# Side-chain swaps in a nanobody against a Flavobacteriaceae protein

The target is an N-terminal domain-containing protein from Flavobacteriaceae.

Target sequence: METTQENTKKLTREDFYNTVFNAEGREAKRDLLKDFSNTAKMIMEDNPEAGDTINEVIINCMYKSSIHQEFNTFKNWKEKGFKVKKGSKSFFIWSKPRDVTKKAKNEGEDDKEFKMFGIAYLFSNGQVEAIEE

Starting nanobody, numbered sequentially along the chain: EVQLVESGGGLVQPGGSLRLSCAASGFTFSDYSMAWFRQAPGKEREFVAESFSWGGTDYGASVVGRFTMSRDDSKNTVYLQMNSLRAEDTAVYYCAAGDDPDDEDDFDYWGQGTLVTVSS

In silico complex, binder last:
């Protein structure tokens, strides 16, 4: 339904995945995650069962498709007996927050302290294959 | 004993290119993420590039589009191809290794660094 997003062209799912997979650099990925987080917050307001966390809502409501239904880190897939197919591009979500201090630009101003979330990388079931023998 | 040995640093003019190498030993190279960091005098250490154990790469905003990281698992070596160099790229460049660290800066092993000077 396009009633609240009418000034944005409807993107195909493939266009969305290209945006995710072609993001270059950590800052581009954080910028996308901020946008996805804003969308997830709106979804959670209207549908609290979408997920318990922003990450869950991003996965469940934005990343999932008929091809991409289960998401794990590279390490977790390996522990489950799967390996990531050569050439796969990762999805990404927020990871553990860390404290960051931004130095003041002007004399007399205090340094600013805030939390910065890192990036965790995930692969879907559509991007893995069983480890054999 | 784990060793990371950077090489290839030197003096180069703005707009020039340079290729850094980091030879690794003492761990199973293919299980580790490898990264480059840099630190200019009086500045905090800055993330440059990472080559994940699963084959992906990522770059810092200040170098994306200009630097290319690669790895050769058969030689236990990573490379940093630096193109379109600028004066602000002047720094000591460090190689680092981590077992797919959760924290972007939480790497287990660090080299001693190689100096890159970009000056006209």
């Amino acid at each position: 339904m396009e009633t609240t997003q009418e000034n944005t062209k409807k993107l195909t799912r493939e266009d969305f995945y290209n945006t995710v997979f072609n993001a270059e650099g950590r800052e581009a990925k954080r910028d996308l995650l901020k946008d996805f987080s804003n969308t997830a917050k709106m979804i959670m307001e209207d549908n609290p069962e979408a997920g318990d966390t922003i990450n869950e809502v991003i996965i469940n409501c934005m990343y999932k498709s008929s091809i991409h239904q289960e998401f794990n880190t590279f390490k977790n897939w390996k522990e489950k007996g799967f390996k990531v197919k050569k050439g796969s591009k990762s999805f990404f979500i927020w990871s553990k927050p860390r404290d960051v201090t931004k130095k003041a630009k002007n004399e007399g101003e205090d340094d600013k302290e805030f939390k910065m979330f890192g990036i965790a990388y995930l692969f879907s079931n559509g991007q893995v294959e069983a480890i054999e023998e | 004993e784990v060793q990371l040995v950077e090489s290839g640093g030197g003096l180069v003019q703005p707009g020039g290119s340079l290729r850094l190498s980091c030879a690794a030993s003492g761990f199973t190279f293919s299980d580790y993420s490898m990264a480059w960091f840099r630190q200019a005098p009086g500045k905090e250490r800055e993330f440059v590039a990472e080559s994940f154990s699963w084959g992906g790469t990522d770059y810092g905003a200040s170098v994306v589009g200009r630097f290319t990281m690669s790895r050769d698992d058969s030689k236990n070596t990573v490379y940093l191809q630096m193109n379109s160099l600028r004066a602000e790229d002047t720094a000591v460049y460090y190689c680092a290794a981590g077992d797919d660290p959760d924290d972007e800066d939480d790497f287990d092993y660090w080299g001693q660094g190689t100096l890159v000077t970009v000056s006209s």

All structures and binding outcomes here are computed predictions, and none comes from an assay.

## Candidate 1

The swaps are D58→I and Y59→F, in the binder's CDR2. D58 forms a salt bridge with target K29 and hydrogen-bonds to Y121 and the G25 backbone, while Y59 pairs backbone to backbone with target R26.

Together they leave the predicted hold much looser, and the starting design remains the template, the running best on which each candidate is built. No reliable pose emerges. I suspect position 58, since phenylalanine could keep a backbone bond but isoleucine cannot replace a carboxylate.

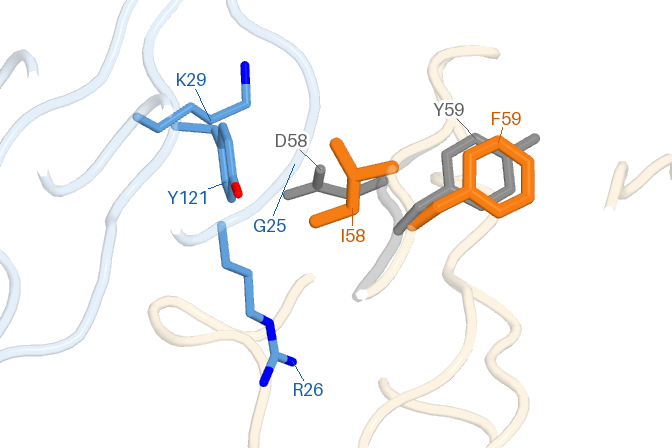
D58→I and Y59→F near G25, R26, K29 and Y121, with old side chains gray, new ones orange and target residues blue. Each close-up shows one of several predicted models, with close polar atoms joined by dashes; a bond that most other predictions lack is treated as absent in the text.

## Candidate 2

Here W54→L accompanies D58→G. W54, also in CDR2, rests against target F74, S90, Y121 and F123, and D58 supplies the charge opposite K29.

In this model, the binder appears far worse at binding, with no dependable placement. Leucine offers the aromatic patch much less surface and glycine offers K29 nothing, so either loss could be responsible.

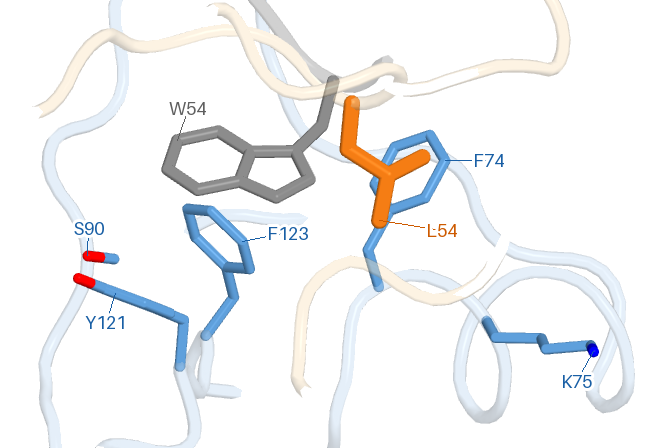
W54→L beside target F74, S90, Y121 and F123, with the variant laid onto the template's pose.

## Candidate 3

This candidate combines S53→V in CDR2 with D100→K in CDR3. Both old residues only graze target F74.

The predicted change in binding is an increase, and this becomes the template. V53 now sits against F74, K100 finds no lasting partner, and binder D105 gains a salt bridge to target R26. A branched hydrocarbon plausibly suits the phenyl ring better than a hydroxyl does, though the two swaps are not separated.

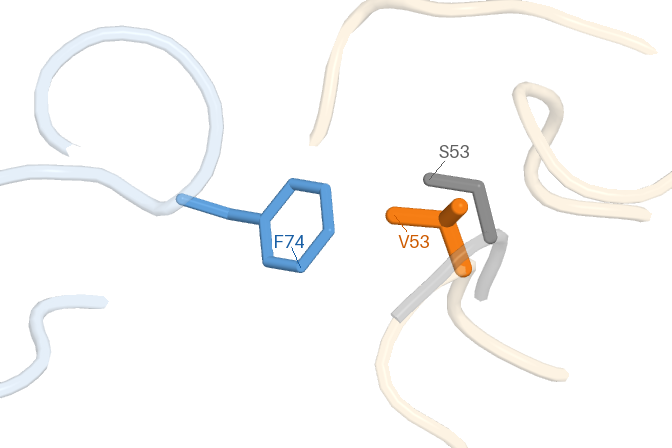
S53→V beside target F74.

## Candidate 4

V53→S comes with W54→Y. V53 leans on target F74, and W54 covers F74, Y121 and F123.

The computed verdict on binding is strongly unfavorable, and the binder has no convincing pose. Serine 53 was compatible with a pose in the starting design, which casts suspicion on the tyrosine. Its smaller, hydroxyl-tipped ring may not cover what the indole does.

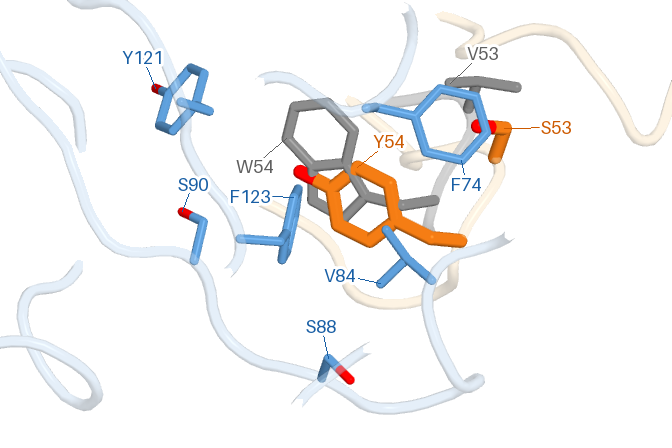
W54→Y and V53→S near target F74, Y121 and F123.

## Candidate 5

The swaps are F52→I and D58→W in CDR2, and D103→Y in CDR3. F52 lies against target Y121, and D58 pairs with K29. In this template, D103 forms a salt bridge with target R30, hydrogen-bonds to the I119 backbone and contacts R26 and G118.

The predicted hold becomes much looser, and the complex cannot be placed with confidence. Bulky rings replace acids that faced basic residues, probably a poor match, and position 52 loses its ring at the same time.

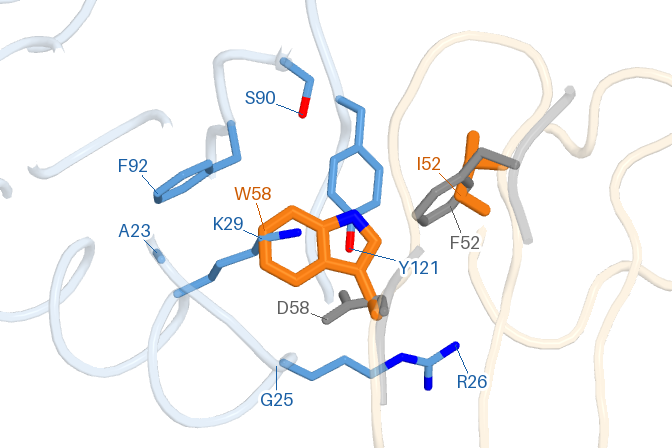
D58→W and F52→I near target G25, R26, K29 and Y121, with the variant laid onto the template's pose.

## Candidate 6

Next come F52→Y and D58→N. F52 contacts target Y121, while D58 reaches G25, R26, K29 and Y121.

The modelled binder appears far worse at binding, although it keeps a pose. Y52 still lies against Y121 and adds a hydrogen bond to it, and binder E104 gains a backbone hydrogen bond with target R26. N58 retains only the G25 contacts. Asparagine is nearly the shape of aspartate, so the missing charge opposite K29 is the likeliest cost, though the new hydroxyl is not cleared.

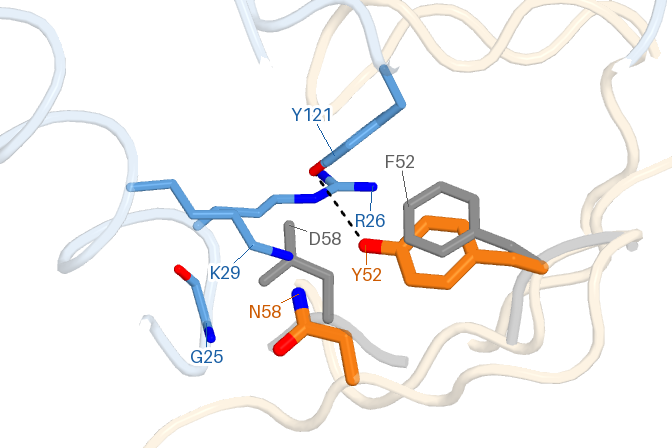
D58→N and F52→Y with target G25, R26, K29 and Y121.

## Candidate 7

This one joins V53→S, W54→F and D102→P. V53 and W54 share target F74, W54 also reaches Y121 and F123, and D102 in CDR3 rests on A120.

The expected change in binding is a large decrease, with no trustworthy pose. Aromatic character alone may be insufficient at 54, but the lost valine and a proline constraining CDR3 confound that reading.

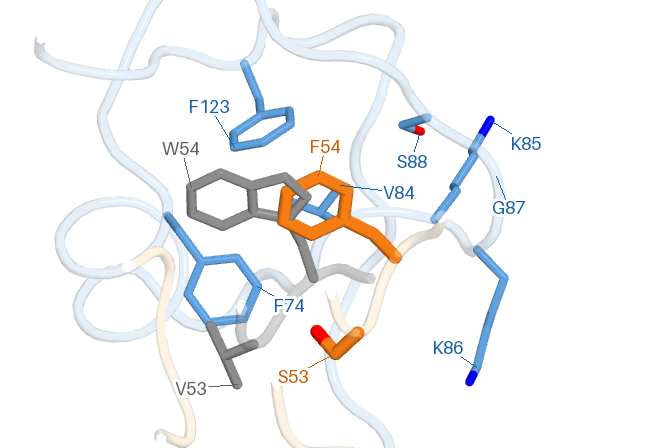
W54→F and V53→S near target F74, V84 and F123.

## Candidate 8

F52→I is paired with W54→L. Both old rings contact target Y121, and W54 extends to F74 and F123.

The modelled verdict is heavily unfavorable, and no clear binding mode survives. Both replacements are hydrophobic, which suggests that this patch needs the size or flat faces of rings as well as their greasiness.

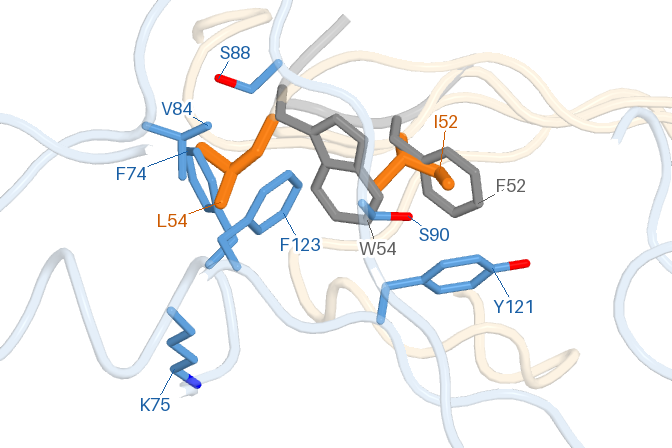
W54→L and F52→I near target F74, Y121 and F123, with the variant laid onto the template's pose.

## Candidate 9

The swaps D99→Y, K100→L and D102→A all fall in CDR3. Neither D99 nor K100 has a persistent partner, and D102 rests on target A120.

They leave the predicted hold tighter, and all are carried into the new template. Y99 brushes target K78, and L100 settles against F74 and K75. A102 contacts T73 and pairs its backbone with that of Y121, while binder E104 does likewise with target I119. Shedding charges that had no salt-bridge partner may let the loop lie closer to the target's strand, but no single swap can claim the gain.

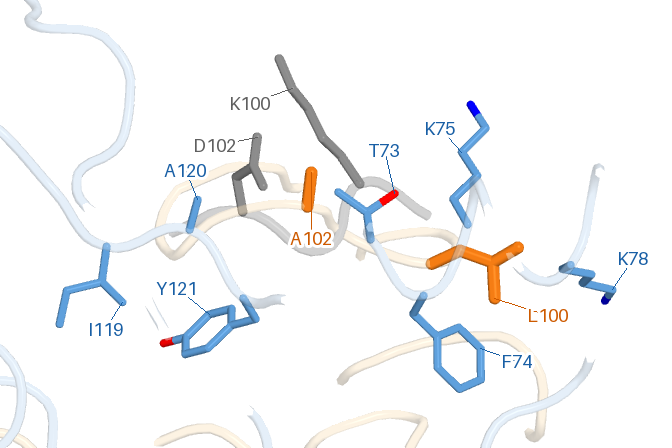
D102→A and K100→L near target T73, F74, K75, A120 and Y121.

## Candidate 10

Now CDR2 takes E50→F and F52→W. E50 forms a salt bridge with target R26, and F52 lies against Y121.

In the model, the binder appears far worse at binding and has no reliable position. Phenylalanine cannot balance the arginine's charge, and tryptophan may crowd Y121. Either could account for the result.

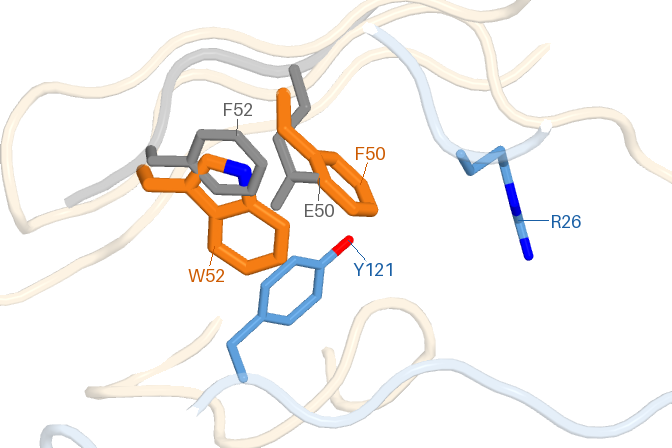
F52→W and E50→F with target R26 and Y121.

## Candidate 11

W54→F is combined with A102→S. W54 spans target F74, Y121 and F123, while A102 touches T73 and bonds to the Y121 backbone.

Predicted binding shows a large decrease, without a credible pose. V53 is present this time, and serine could in principle keep the backbone bond at 102, so the smaller ring at 54 is the more likely cause.

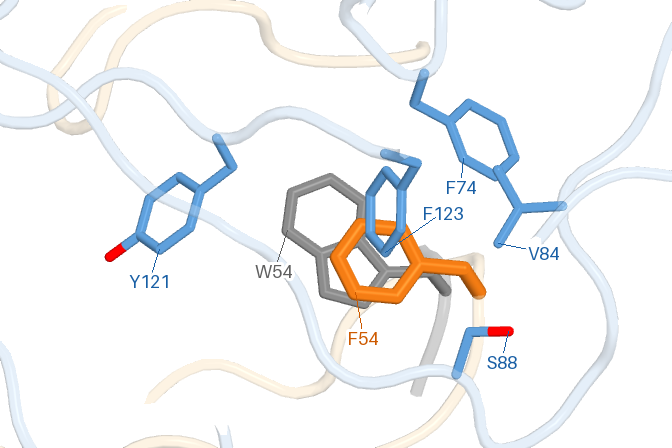
W54→F near target F74, Y121 and F123.

## Candidate 12

The CDR3 swaps are L100→D, restoring the starting residue, and D103→S. L100 lies against target F74 and K75, and D103 now rests on S95.

The computed verdict is favorable, and this becomes the template. The new side chains do little directly: D100 grazes target K75, and S103 grazes R26. The whole pose shifts, however. Binder D58 and Y59 engage target E24, with D58 close to its like charge, while binder D31 loses a salt bridge to K78, framework F47 leaves R26, and A102 leaves T73.

These contacts do not readily explain the gain. A smaller, neutral residue at 103 may allow the loop to reseat.

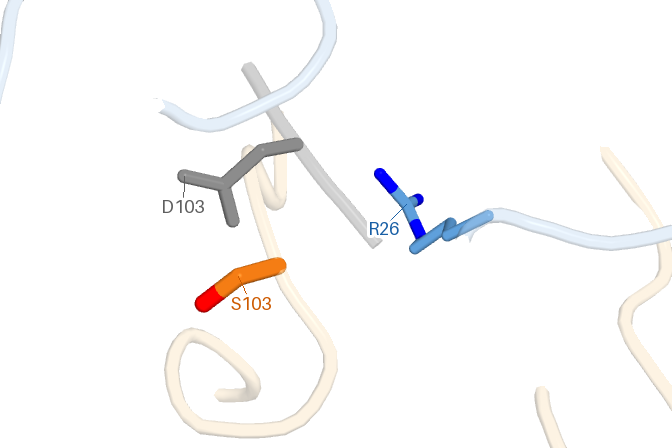
D103→S beside target R26, with the old binder laid onto the new pose.

## Candidate 13

This candidate carries F52→L, Y99→N and A102→G. F52 contacts target Y121. In the current pose, Y99 lies along K75 with a backbone hydrogen bond, and A102 makes backbone bonds with R26 and I119.

The predicted hold is much looser. L52 has no stable contact, N99 only skims K75, and G102 only skims I119, A120 and Y121. The pose moves, recovering the K78 salt bridge and the F47 contact with R26, but losing contacts with target E24 and G25. Smaller side chains and a more flexible loop probably weaken several anchors at once.

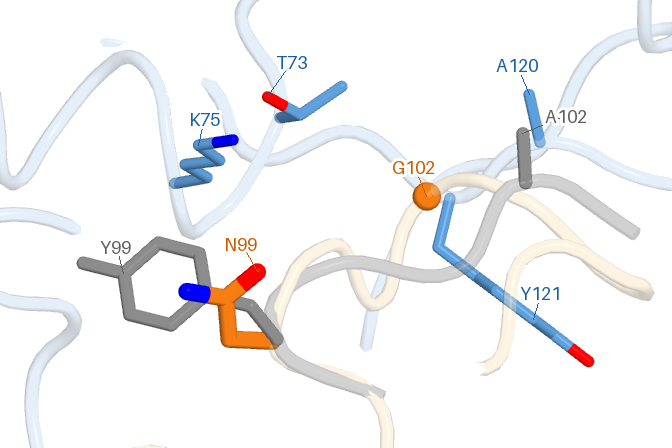
A102→G and Y99→N near target T73, K75, A120 and Y121, with the old binder laid onto the new pose.

## Candidate 14

Here W54→M goes with A102→Q. W54 covers target F74, Y121 and F123, and A102 bonds through its backbone to R26 and I119.

The binder appears far worse at binding in the prediction, and its placement is unresolved. Flexible methionine is probably a poor substitute for a rigid indole, and glutamine may be too long where CDR3 meets the strand.

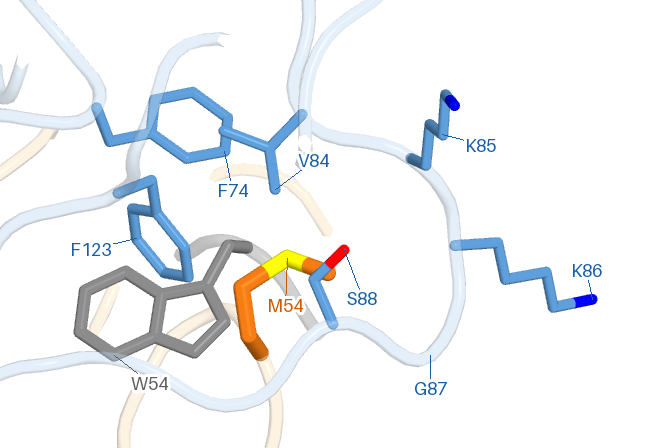
W54→M near target F74, V84 and F123.

## Candidate 15

V53→S is now paired with W54→N. The old residues together cover target F74, with W54 also on Y121 and F123.

The computed change in binding is a steep decrease, and no firm pose is found. Small polar side chains presumably leave the aromatic patch without a hydrophobic partner.

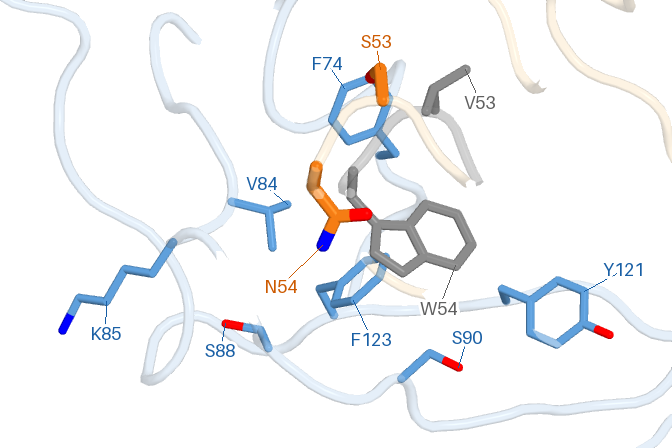
W54→N and V53→S near target F74, Y121 and F123.

## Candidate 16

The swaps are D31→N in CDR1 and D58→G. D31 has a backbone hydrogen bond with target K75. D58 lies against E24 and G25, bonds to the G25 backbone and pairs with K29.

The predicted verdict is strongly unfavorable, with no dependable pose. Asparagine could preserve a backbone bond, so I suspect the glycine. Relieving repulsion from E24 apparently does not make up for what is lost.

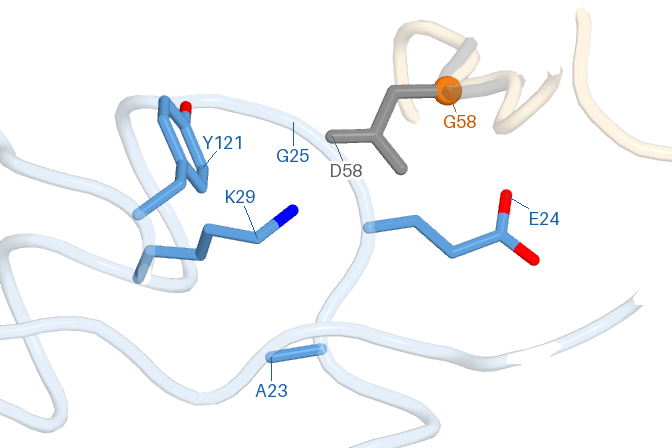
D58→G near target E24, G25, K29 and Y121.

## Candidate 17

CDR3 takes Y99→D and A102→P. Y99 lies along target K75, and the A102 backbone bonds to R26 and I119.

The modelled hold ends up much looser. D99 forms a salt bridge with K75, but P102 only brushes S95, I119, A120 and Y121. The pose shifts much as in candidate 13, regaining the K78 salt bridge and losing E24. Proline has no amide hydrogen to donate and restricts the backbone, which may cost more than the new charge pairs return.

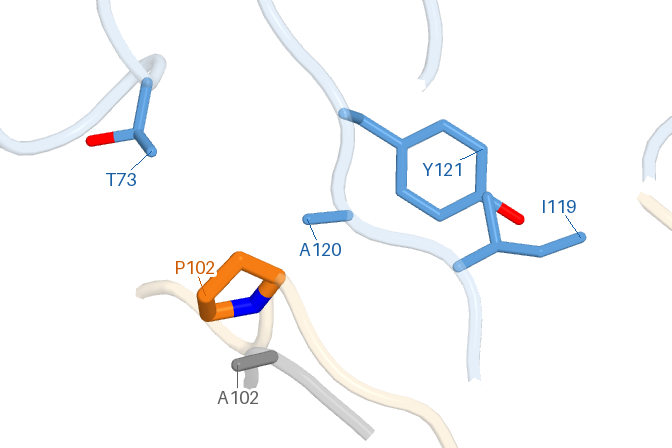
A102→P near target T73, I119, A120 and Y121, with the old binder laid onto the new pose.

## Candidate 18

The CDR2 swaps are V53→I and Y59→V. V53 leans on target F74, and Y59 has a backbone hydrogen bond with E24.

In this model, the binder appears no better or worse at binding, so the template stays. I53 keeps the F74 contact and V59 keeps the E24 bond, although binder Y99 loses its hydrogen bond with K75. Position 53 seems to tolerate a slightly larger branched residue, and 59 probably works mainly through its backbone.

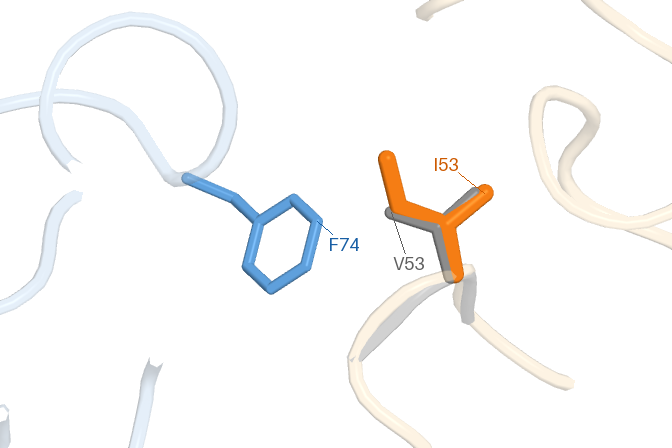
V53→I beside target F74.

## What the target wants from a binder

The best design is candidate 12, which is predicted to bind far better than the start and has a confidently modelled interface. It carries S53→V, D99→Y, D102→A and D103→S, with position 100 back at aspartate.

Final sequence: EVQLVESGGGLVQPGGSLRLSCAASGFTFSDYSMAWFRQAPGKEREFVAESFVWGGTDYGASVVGRFTMSRDDSKNTVYLQMNSLRAEDTAVYYCAAGYDPASEDDFDYWGQGTLVTVSS

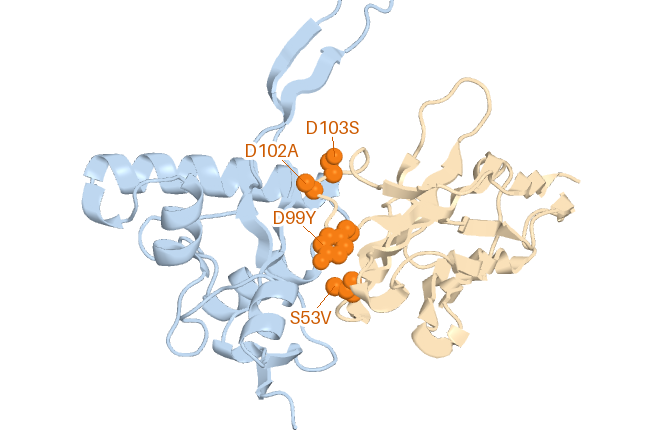
The final complex, with the target pale blue, the binder pale orange and side chains that differ from the start as orange spheres.

The predictions favor a ring-rich CDR2 over the target's F74, Y121 and F123: tryptophan at binder position 54, phenylalanine at 52, and valine or isoleucine at 53. Every candidate replacing W54 or F52 fares far worse, although always with another swap alongside.

They also favor acids facing the target's basic residues: binder E50 opposite R26, D58 opposite K29, E104 opposite R30 and D106 opposite R98. The evidence is strongest for D58, where even the candidate with asparagine does poorly. E104 and D106 are never swapped.

In CDR3, the favored arrangement has tyrosine at 99 along target K75, alanine at 102 with its backbone free to bond to R26 and I119, and a small serine at 103. Position 59 looks more forgiving.

The changes to avoid, on these predictions, are shrinking the CDR2 rings, removing the charge at 50 or 58, and putting glycine or proline at 102. An added salt bridge or hydrogen bond is a poor trade if it costs those anchors.